# An antibody Fv against a bacterial SnoaL-like domain-containing protein

A loop proline, approached by both antibody chains, was the most distinctive residue of the modelled site on this bacterial SnoaL-like domain-containing protein. All structures, and all verdicts on whether binding rose, fell or held, came from computation rather than measurement.

Target sequence: MPINLPRPIAAYFAADRADGEAVARCFTEDAVVQDEGRTHGGRPAIAAWKADASARYAYTSEPVAMDESDGRTVVTCHLAGDFPGSPVDLRFFFRLQGDKIASLEIIP

Starting Fv: VH: QVQLVESGGGVVRPGRSLRLSCAASGFTLSEYRMNWVRQAPGKGLEWVAYIYGVFGESYYRDSVKGRFTISRDDSKNTLYLQMNSLRTEDTAVYYCARGFHRRISRGVFVVYIDVWGLGTTVTVSS VL: DIVMTQSPLSLSVTPGEPASISCRSSQSLVYGNGYIILDWYLQKPGHSPQLLIYLLSNRASGVPDRFSGSGSGTEYTLKISRVEAEDVGVYYCMQKLKALLTFGQGTKLEIK

The two are predicted to dock like this:
């Protein structure tokens, strides 16, 4: 059963299935994404980050839990697929600014 | 400082039960793939089970499935291995081992076992 | 299950000389664009295992550069260019391609 996500976050997961430009539009102009110890600042870099993140192998990604921590919304996503470490739960730490995402940190 | 400390080993007769504990400090257990790995006297390493994730998903080697139960208590940050119907071939040092996920390319994650406890000894003999 | 077979099972090496340990898998450990999902562990006498090499050829933090890993397909090799006294212990290869992790039998390295 899907969990109820705040609209900016729901839009992010919807865009994540589409393309990097759609993902970038979910963020503020100067937003940052931190993934795997790397930082991607601004919409062009975020679009490139998403384009670069396309998978060669099929996997599923499903938000399964949500919590609040230090002013951030933490969404846990269950990823399962044909990769050696499957499954993995990824934690998405979103900081929202109005109708957009100001920062996102992804860690397992 | 990340640390794992096992306890609960002992000497028991076949058919009896033991529960092993692994107290974790310096990290949150539920964020990692936690493993039990055993080593029979004079033998090599043998993976036993893991527990992982928000839902506590678990997986077992075939030889212990149905007899052993891996679990954790998140409020105590402690991993457990309930061992029922023990057999002489279960005699081993049991290690608690932390696995963590790392993305190595798009859509590919692997688990690294980076922290091991000192082990606790289980002897099953008649 | 993926069976991991090591050779030799025991090795006695003069200090300063090279050592080579082989590991063979019952099926390919290649994933994706050529990642080989194989690690090496060292268990020193009286200690728990420690990660030595991950993903075929990457040294874990603090591991001296005299240790190297290589291989392809189903055959893998751990090499020590110059064996030192601190290298004594049992070396294990381990596959992690599947959730059911399996180790080789171990290779005991001694100094002589």

Numbering is sequential along each chain and follows no antibody scheme. Binder residues are marked VH or VL, and all others belong to the target. Each round was compared with the parent sequence, the best design up to that point.

## The Asp82 to Pro87 loop and the adjoining strand

In round 1, with VL Y31L and VL L97W, the binder likely ranked far below the parent sequence. VL Tyr31, in CDR-L1, had hydrogen-bonded to the Asp82 backbone and rested against Asp82, Phe83 and Pro84, whereas VL Leu97, in CDR-L3, only grazed Pro84. The variant could not be placed reliably. Leucine lacks both the ring and the hydroxyl of tyrosine, a plausible cause, although the bulky tryptophan may have contributed.

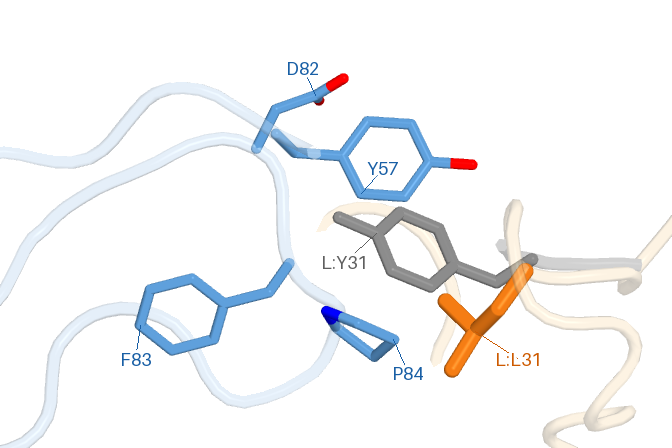
VL Y31L overlaid on the parent pose, with the old side chain gray, the new one orange, and target Tyr57, Asp82, Phe83 and Pro84 blue. Dashes in these pictures mark polar contacts in a single prediction; the text follows the consensus of the predictions, so the two can differ.

When introduced in round 2, VH Y52W and VL Y31M were predicted to impair binding severely. VH Tyr52, in CDR-H2, had lain along Pro87, Val88 and Asp89 and hydrogen-bonded to the Asp89 backbone. No dependable binding mode emerged. Tryptophan may have been too large to reproduce that fit, and methionine could not supply the ring or hydroxyl of VL Tyr31.

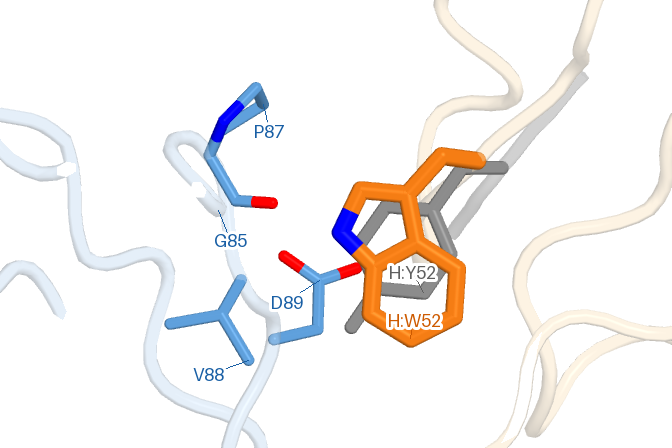
VH Y52W overlaid on the parent pose, beside target Gly85, Pro87, Val88 and Asp89.

For VH Y52E and VH V111A, in round 3, the model expected binding to fall steeply. VH Val111, in CDR-H3, had only brushed Gly85, so the tyrosine seemed the likelier loss. Glutamate would remove its aromatic surface and bring a negative charge near Asp89, but the complex was too uncertain to confirm this.

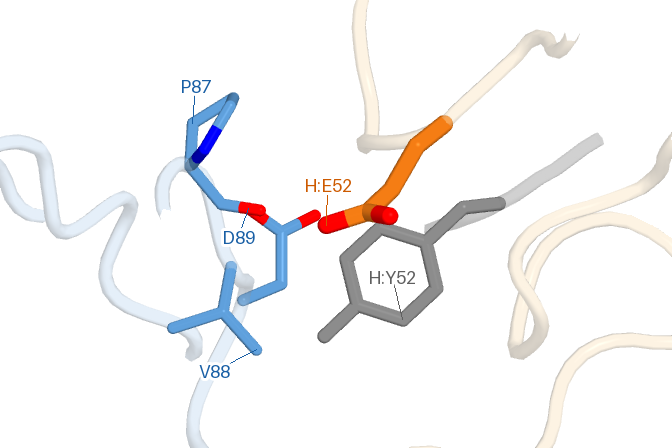
VH Y52E with target Pro87, Val88 and Asp89.

Round 4 set VH E57H and VL Y31E against the parent sequence, with a large predicted advantage to the parent. VH Glu57, in CDR-H2, had sat near the like-charged Asp89, so histidine might have eased a repulsion. Any benefit was apparently outweighed, perhaps because a carboxylate replaced the VL tyrosine beside acidic Asp82. The new contacts could not be established.

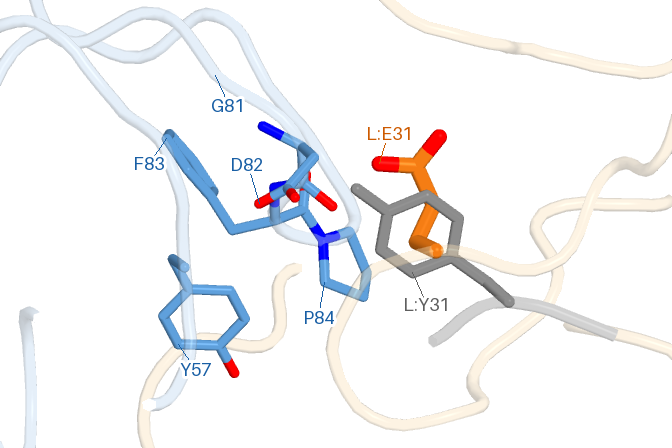
VL Y31E with target Tyr57, Gly81, Asp82, Phe83 and Pro84.

## The charged rim and the hydrophobic patch

In round 5, VH E31Y and VH R103K raised predicted affinity. In CDR-H1, VH Glu31 had formed a salt bridge with Arg91, and the tyrosine instead lay against that arginine. In CDR-H3, VH Arg103 had paired with Asp35 while touching Glu36, and lysine formed salt bridges with both. VL Tyr31 also gained a hydrogen bond to Asp82. Aromatic rings suit arginine's flat guanidinium group, and a compact ammonium group may fit between two acids, so either replacement could have helped. Both were carried forward.

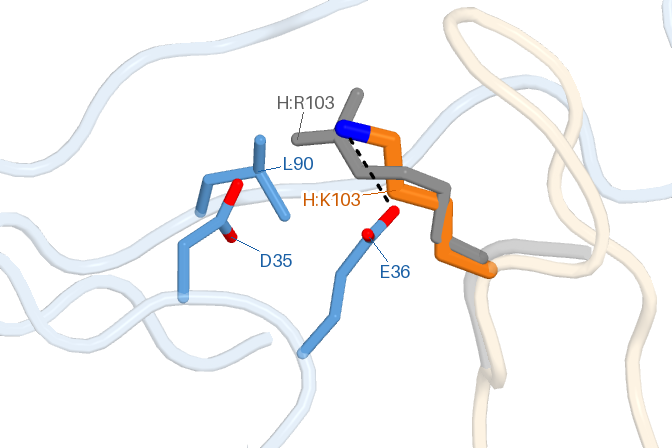
VH R103K with target Asp35, Glu36 and Leu90.

With VH V54L and VH F109L, the round 6 binder likely ranked far below the new parent sequence. VH Val54, in CDR-H2, had hydrogen-bonded to Asp89 through its own backbone. VH Phe109, in CDR-H3, had nestled among Phe83, Val88 and Leu90 and shared a main-chain hydrogen bond with Gly85. The variant's position was unresolved, but leucine may have filled this hydrophobic patch less completely than the ring.

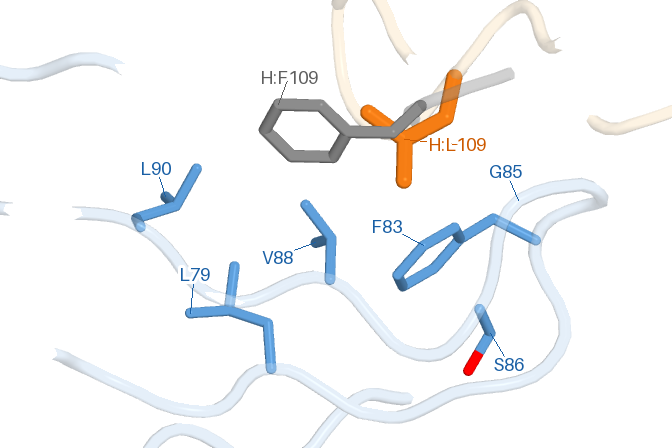
VH F109L overlaid on the parent pose, among target Leu79, Phe83, Gly85, Ser86, Val88 and Leu90.

When introduced in round 7, VH E57Y and VH G107V had no appreciable effect on predicted binding. Both original residues had been marginal, VH Glu57 near His78 and Pro87, and VH Gly107 near target Tyr57 and Phe83. The new tyrosine leaned on His78, and the valine met target Tyr57 and Tyr59. VH Phe55, however, lost its own contact with His78, which may have offset the gains. Neither replacement was kept.

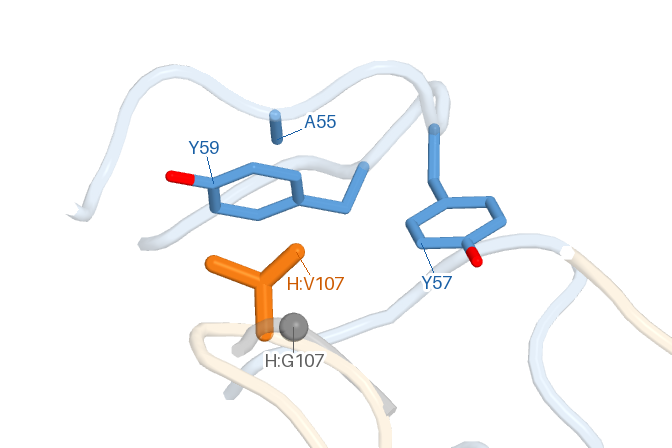
VH G107V with target Ala55, Tyr57 and Tyr59.

## Around Pro84, Gly85 and the Asp52 helix

For VH R33K and VH V110E, in round 8, binding was expected to fall. VH Arg33, in CDR-H1, had hydrogen-bonded to the backbone of Gly85, Ser86 and Pro87. Lysine kept the Gly85 and Ser86 bonds but merely rested against Pro87, consistent with its narrower hydrogen-bonding reach. VH Val110 had covered Pro84, a nonpolar surface that glutamate scarcely reached. Nearby contacts also shifted, with VH Val108 taking over from VH Phe109 against Phe83.

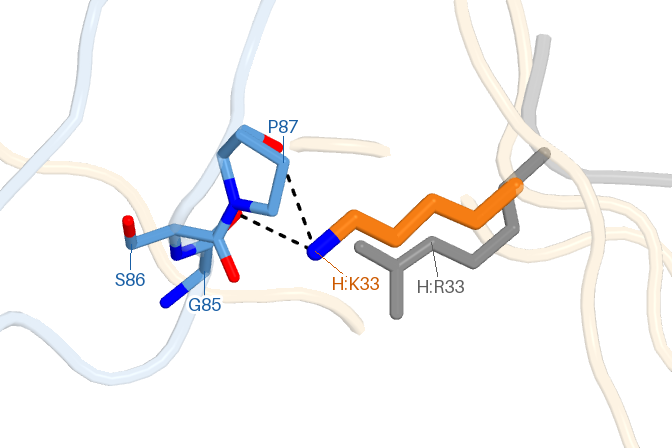
VH R33K with target Gly85, Ser86 and Pro87.

Round 9 compared VH V111L and VL Y31R with the parent sequence, and the prediction strongly favored the parent. The VH leucine, like the valine before it, only skimmed Gly85. The VL arginine made just a glancing contact with Asp82, giving up the tyrosine's hydrogen bond and its fit against Asp82 to Pro84. A complementary charge thus appeared to be a poor substitute for the ring. VH Arg33, VH Tyr52 and VH Phe55 also lost contacts.

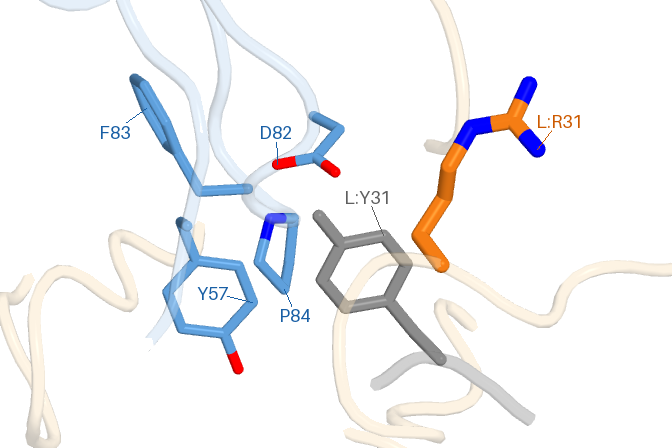
VL Y31R with target Tyr57, Asp82, Phe83 and Pro84.

In round 10, VH R106V and VH F109A sharply lowered computed affinity. VH Arg106, in CDR-H3, had formed a salt bridge with the helix residue Asp52, hydrogen-bonded to the backbone of Trp49 and Asp52, and lain against Asp52 and Ala53. Valine retained only the Ala53 contact. VH Ala109 kept the Gly85 main-chain bond and the Phe83 contact but no longer reached Val88 or Leu90. Either loss could have accounted for the decline.

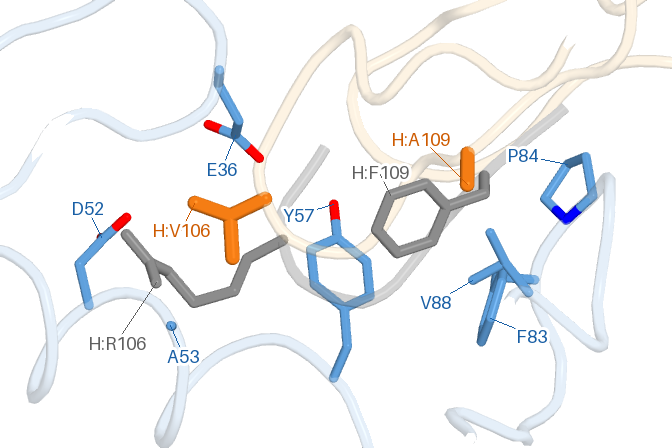
VH R106V and VH F109A with target Glu36, Asp52, Ala53, Tyr57, Phe83, Pro84 and Val88.

## The Val88 to Arg91 strand

With VH Y50N and VH Y52W, the round 11 binder likely ranked far below the parent sequence. VH Tyr50 had been at the fringe of Ser86 and Pro87, while VH Tyr52 engaged Pro87 to Asp89 directly. As in round 2, no trustworthy complex was obtained, suggesting that an aromatic ring alone was insufficient at VH position 52. Asparagine might also have removed support beside it.

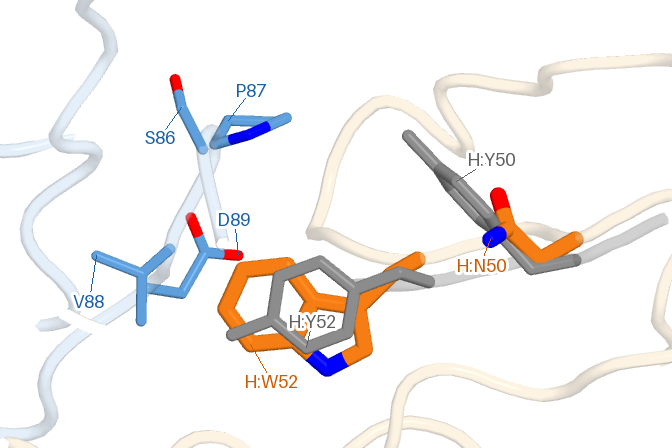
VH Y52W and VH Y50N with target Ser86, Pro87, Val88 and Asp89.

When introduced in round 12, VH Y31E and VH F109L greatly impaired modelled binding. The first restored the starting glutamate in place of the ring against Arg91, and the second again removed the ring from Phe83, Val88 and Leu90. The variant had no well-defined orientation. Because VH Glu31 had been compatible with the starting complex, the leucine was the stronger suspect.

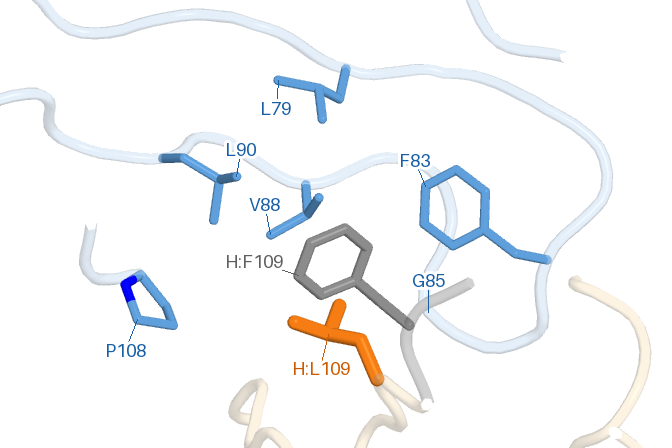
VH F109L with target Leu79, Phe83, Gly85, Val88, Leu90 and Pro108.

For VH V54T and VH H101V, in round 13, the model expected a large fall in binding. VH His101, in CDR-H3, had hydrogen-bonded to the backbone of Gly85 and Pro87 and touched Gly85, Val88 and Pro108. A valine side chain cannot form such bonds, whereas threonine could in principle keep the backbone bond from VH position 54 to Asp89. This pointed to the histidine, although no reliable structure was available to check.

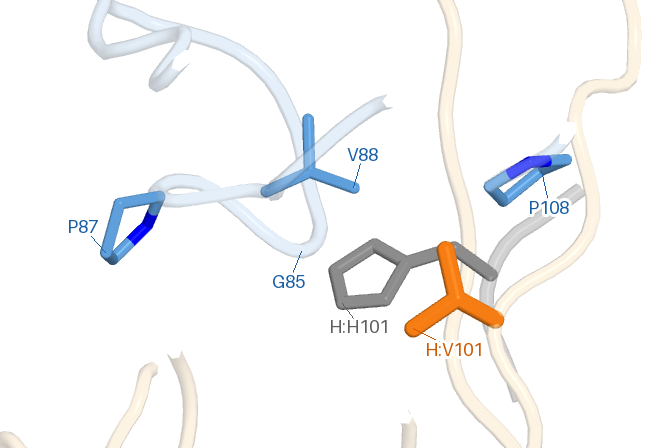
VH H101V with target Gly85, Pro87, Val88 and Pro108.

## The central loop and the outer edges of the site

Round 14 weighed VL I37W and VL L97D against the parent sequence, and the predicted advantage lay with the parent. VL Ile37, in CDR-L1, had sat against Pro84, and tryptophan extended that contact to Gly85. The aspartate lost the light touch of VL Leu97 on Pro84. Meanwhile VH Tyr52 lost its packing against Pro87 and Asp89, and VH Phe55 left His78, so the larger ring may have displaced the target from CDR-H2.

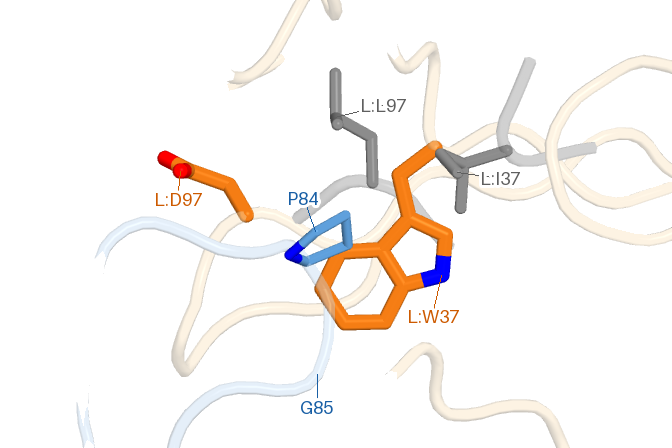
VL I37W and VL L97D with target Pro84 and Gly85.

In round 15, VH Y52I and VH H101F lowered predicted affinity drastically. Both original residues had combined a ring against Val88 with hydrogen bonding to the target backbone, the tyrosine at Asp89 and the histidine at Gly85 and Pro87. The variant could not be positioned with confidence. Both new side chains were purely hydrophobic, and the missing polar groups offered a reasonable explanation.

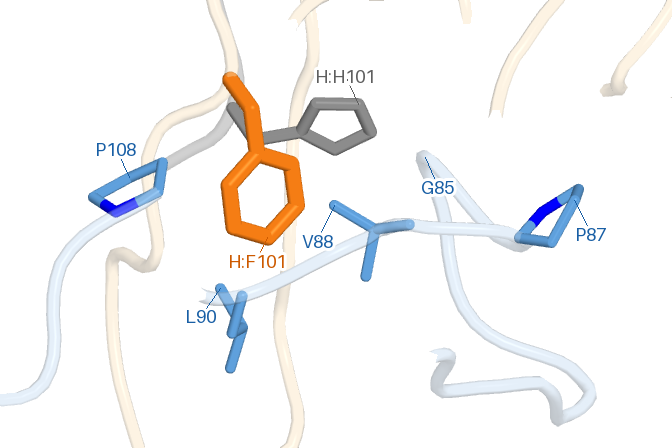
VH H101F with target Gly85, Pro87, Val88, Leu90 and Pro108.

With VH F55R and VH R106P, the round 16 binder likely ranked above the parent sequence. VH Phe55, in CDR-H2, had rested on Val64 and His78, and arginine instead formed a salt bridge with the strand residue Glu62. VH Pro106 gave up the arginine's salt bridge and hydrogen bonds around Asp52, only grazing Asp52 and Ala55. The new charge pair may have supplied the gain, or proline may have stiffened CDR-H3, an effect that contacts would not reveal. Both replacements were kept.

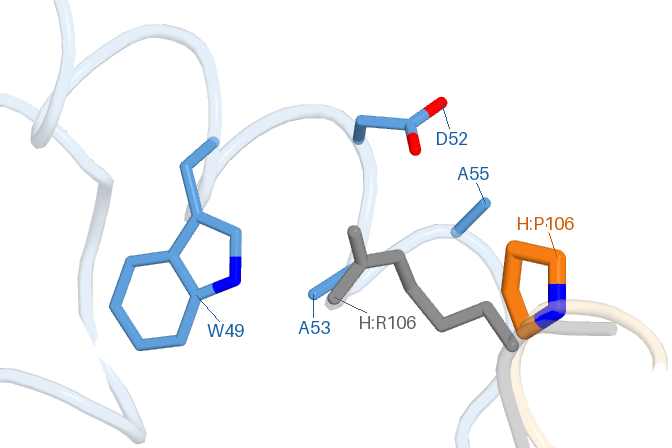
VH R106P with target Trp49, Asp52, Ala53 and Ala55.

## The interface as a whole

The best design carried VH E31Y, VH F55R, VH R103K and VH R106P, with VL unchanged. It was predicted to bind far better than the starting Fv, and its interface was modelled with moderate confidence.

Final Fv: VH: QVQLVESGGGVVRPGRSLRLSCAASGFTLSYYRMNWVRQAPGKGLEWVAYIYGVRGESYYRDSVKGRFTISRDDSKNTLYLQMNSLRTEDTAVYYCARGFHRKISPGVFVVYIDVWGLGTTVTVSS VL: DIVMTQSPLSLSVTPGEPASISCRSSQSLVYGNGYIILDWYLQKPGHSPQLLIYLLSNRASGVPDRFSGSGSGTEYTLKISRVEAEDVGVYYCMQKLKALLTFGQGTKLEIK

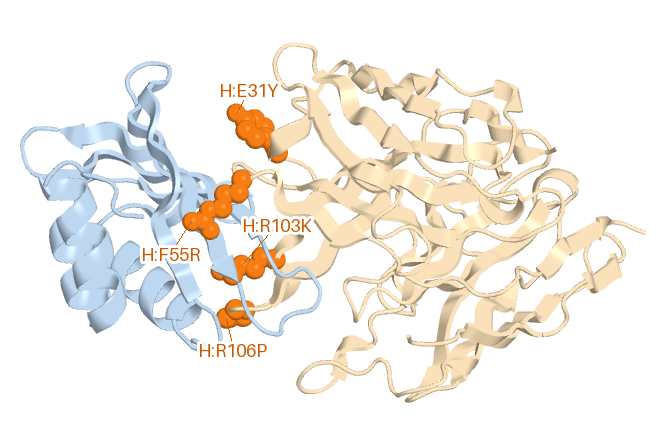
The final complex, with the target pale blue, the binder pale orange and side chains that differ from the start shown as orange spheres.

Because replacements always came in pairs, the preferences of single positions remained inferences. The predictions favored a binder that gripped target Asp82 to Leu90 through rings and hydrogen bonds to the backbone. That meant tyrosine at VL 31 and VH 52, histidine at VH 101, and phenylalanine at VH 109 in the hydrophobic patch. Support came from arginine at VH 33 along the loop backbone, valine at VH 54 beside Asp89, and the modest aliphatic side chains of VH Val110 and VL Ile37 against Pro84.

Predicted gains arose at the periphery, with tyrosine at VH 31 against Arg91, lysine at VH 103 beside Glu36, and arginine at VH 55 facing Glu62, together with proline at VH 106. The predictions disfavored variants that shrank or enlarged the central rings, removed their hydrogen-bonding groups, or put charge or extra bulk around Pro84.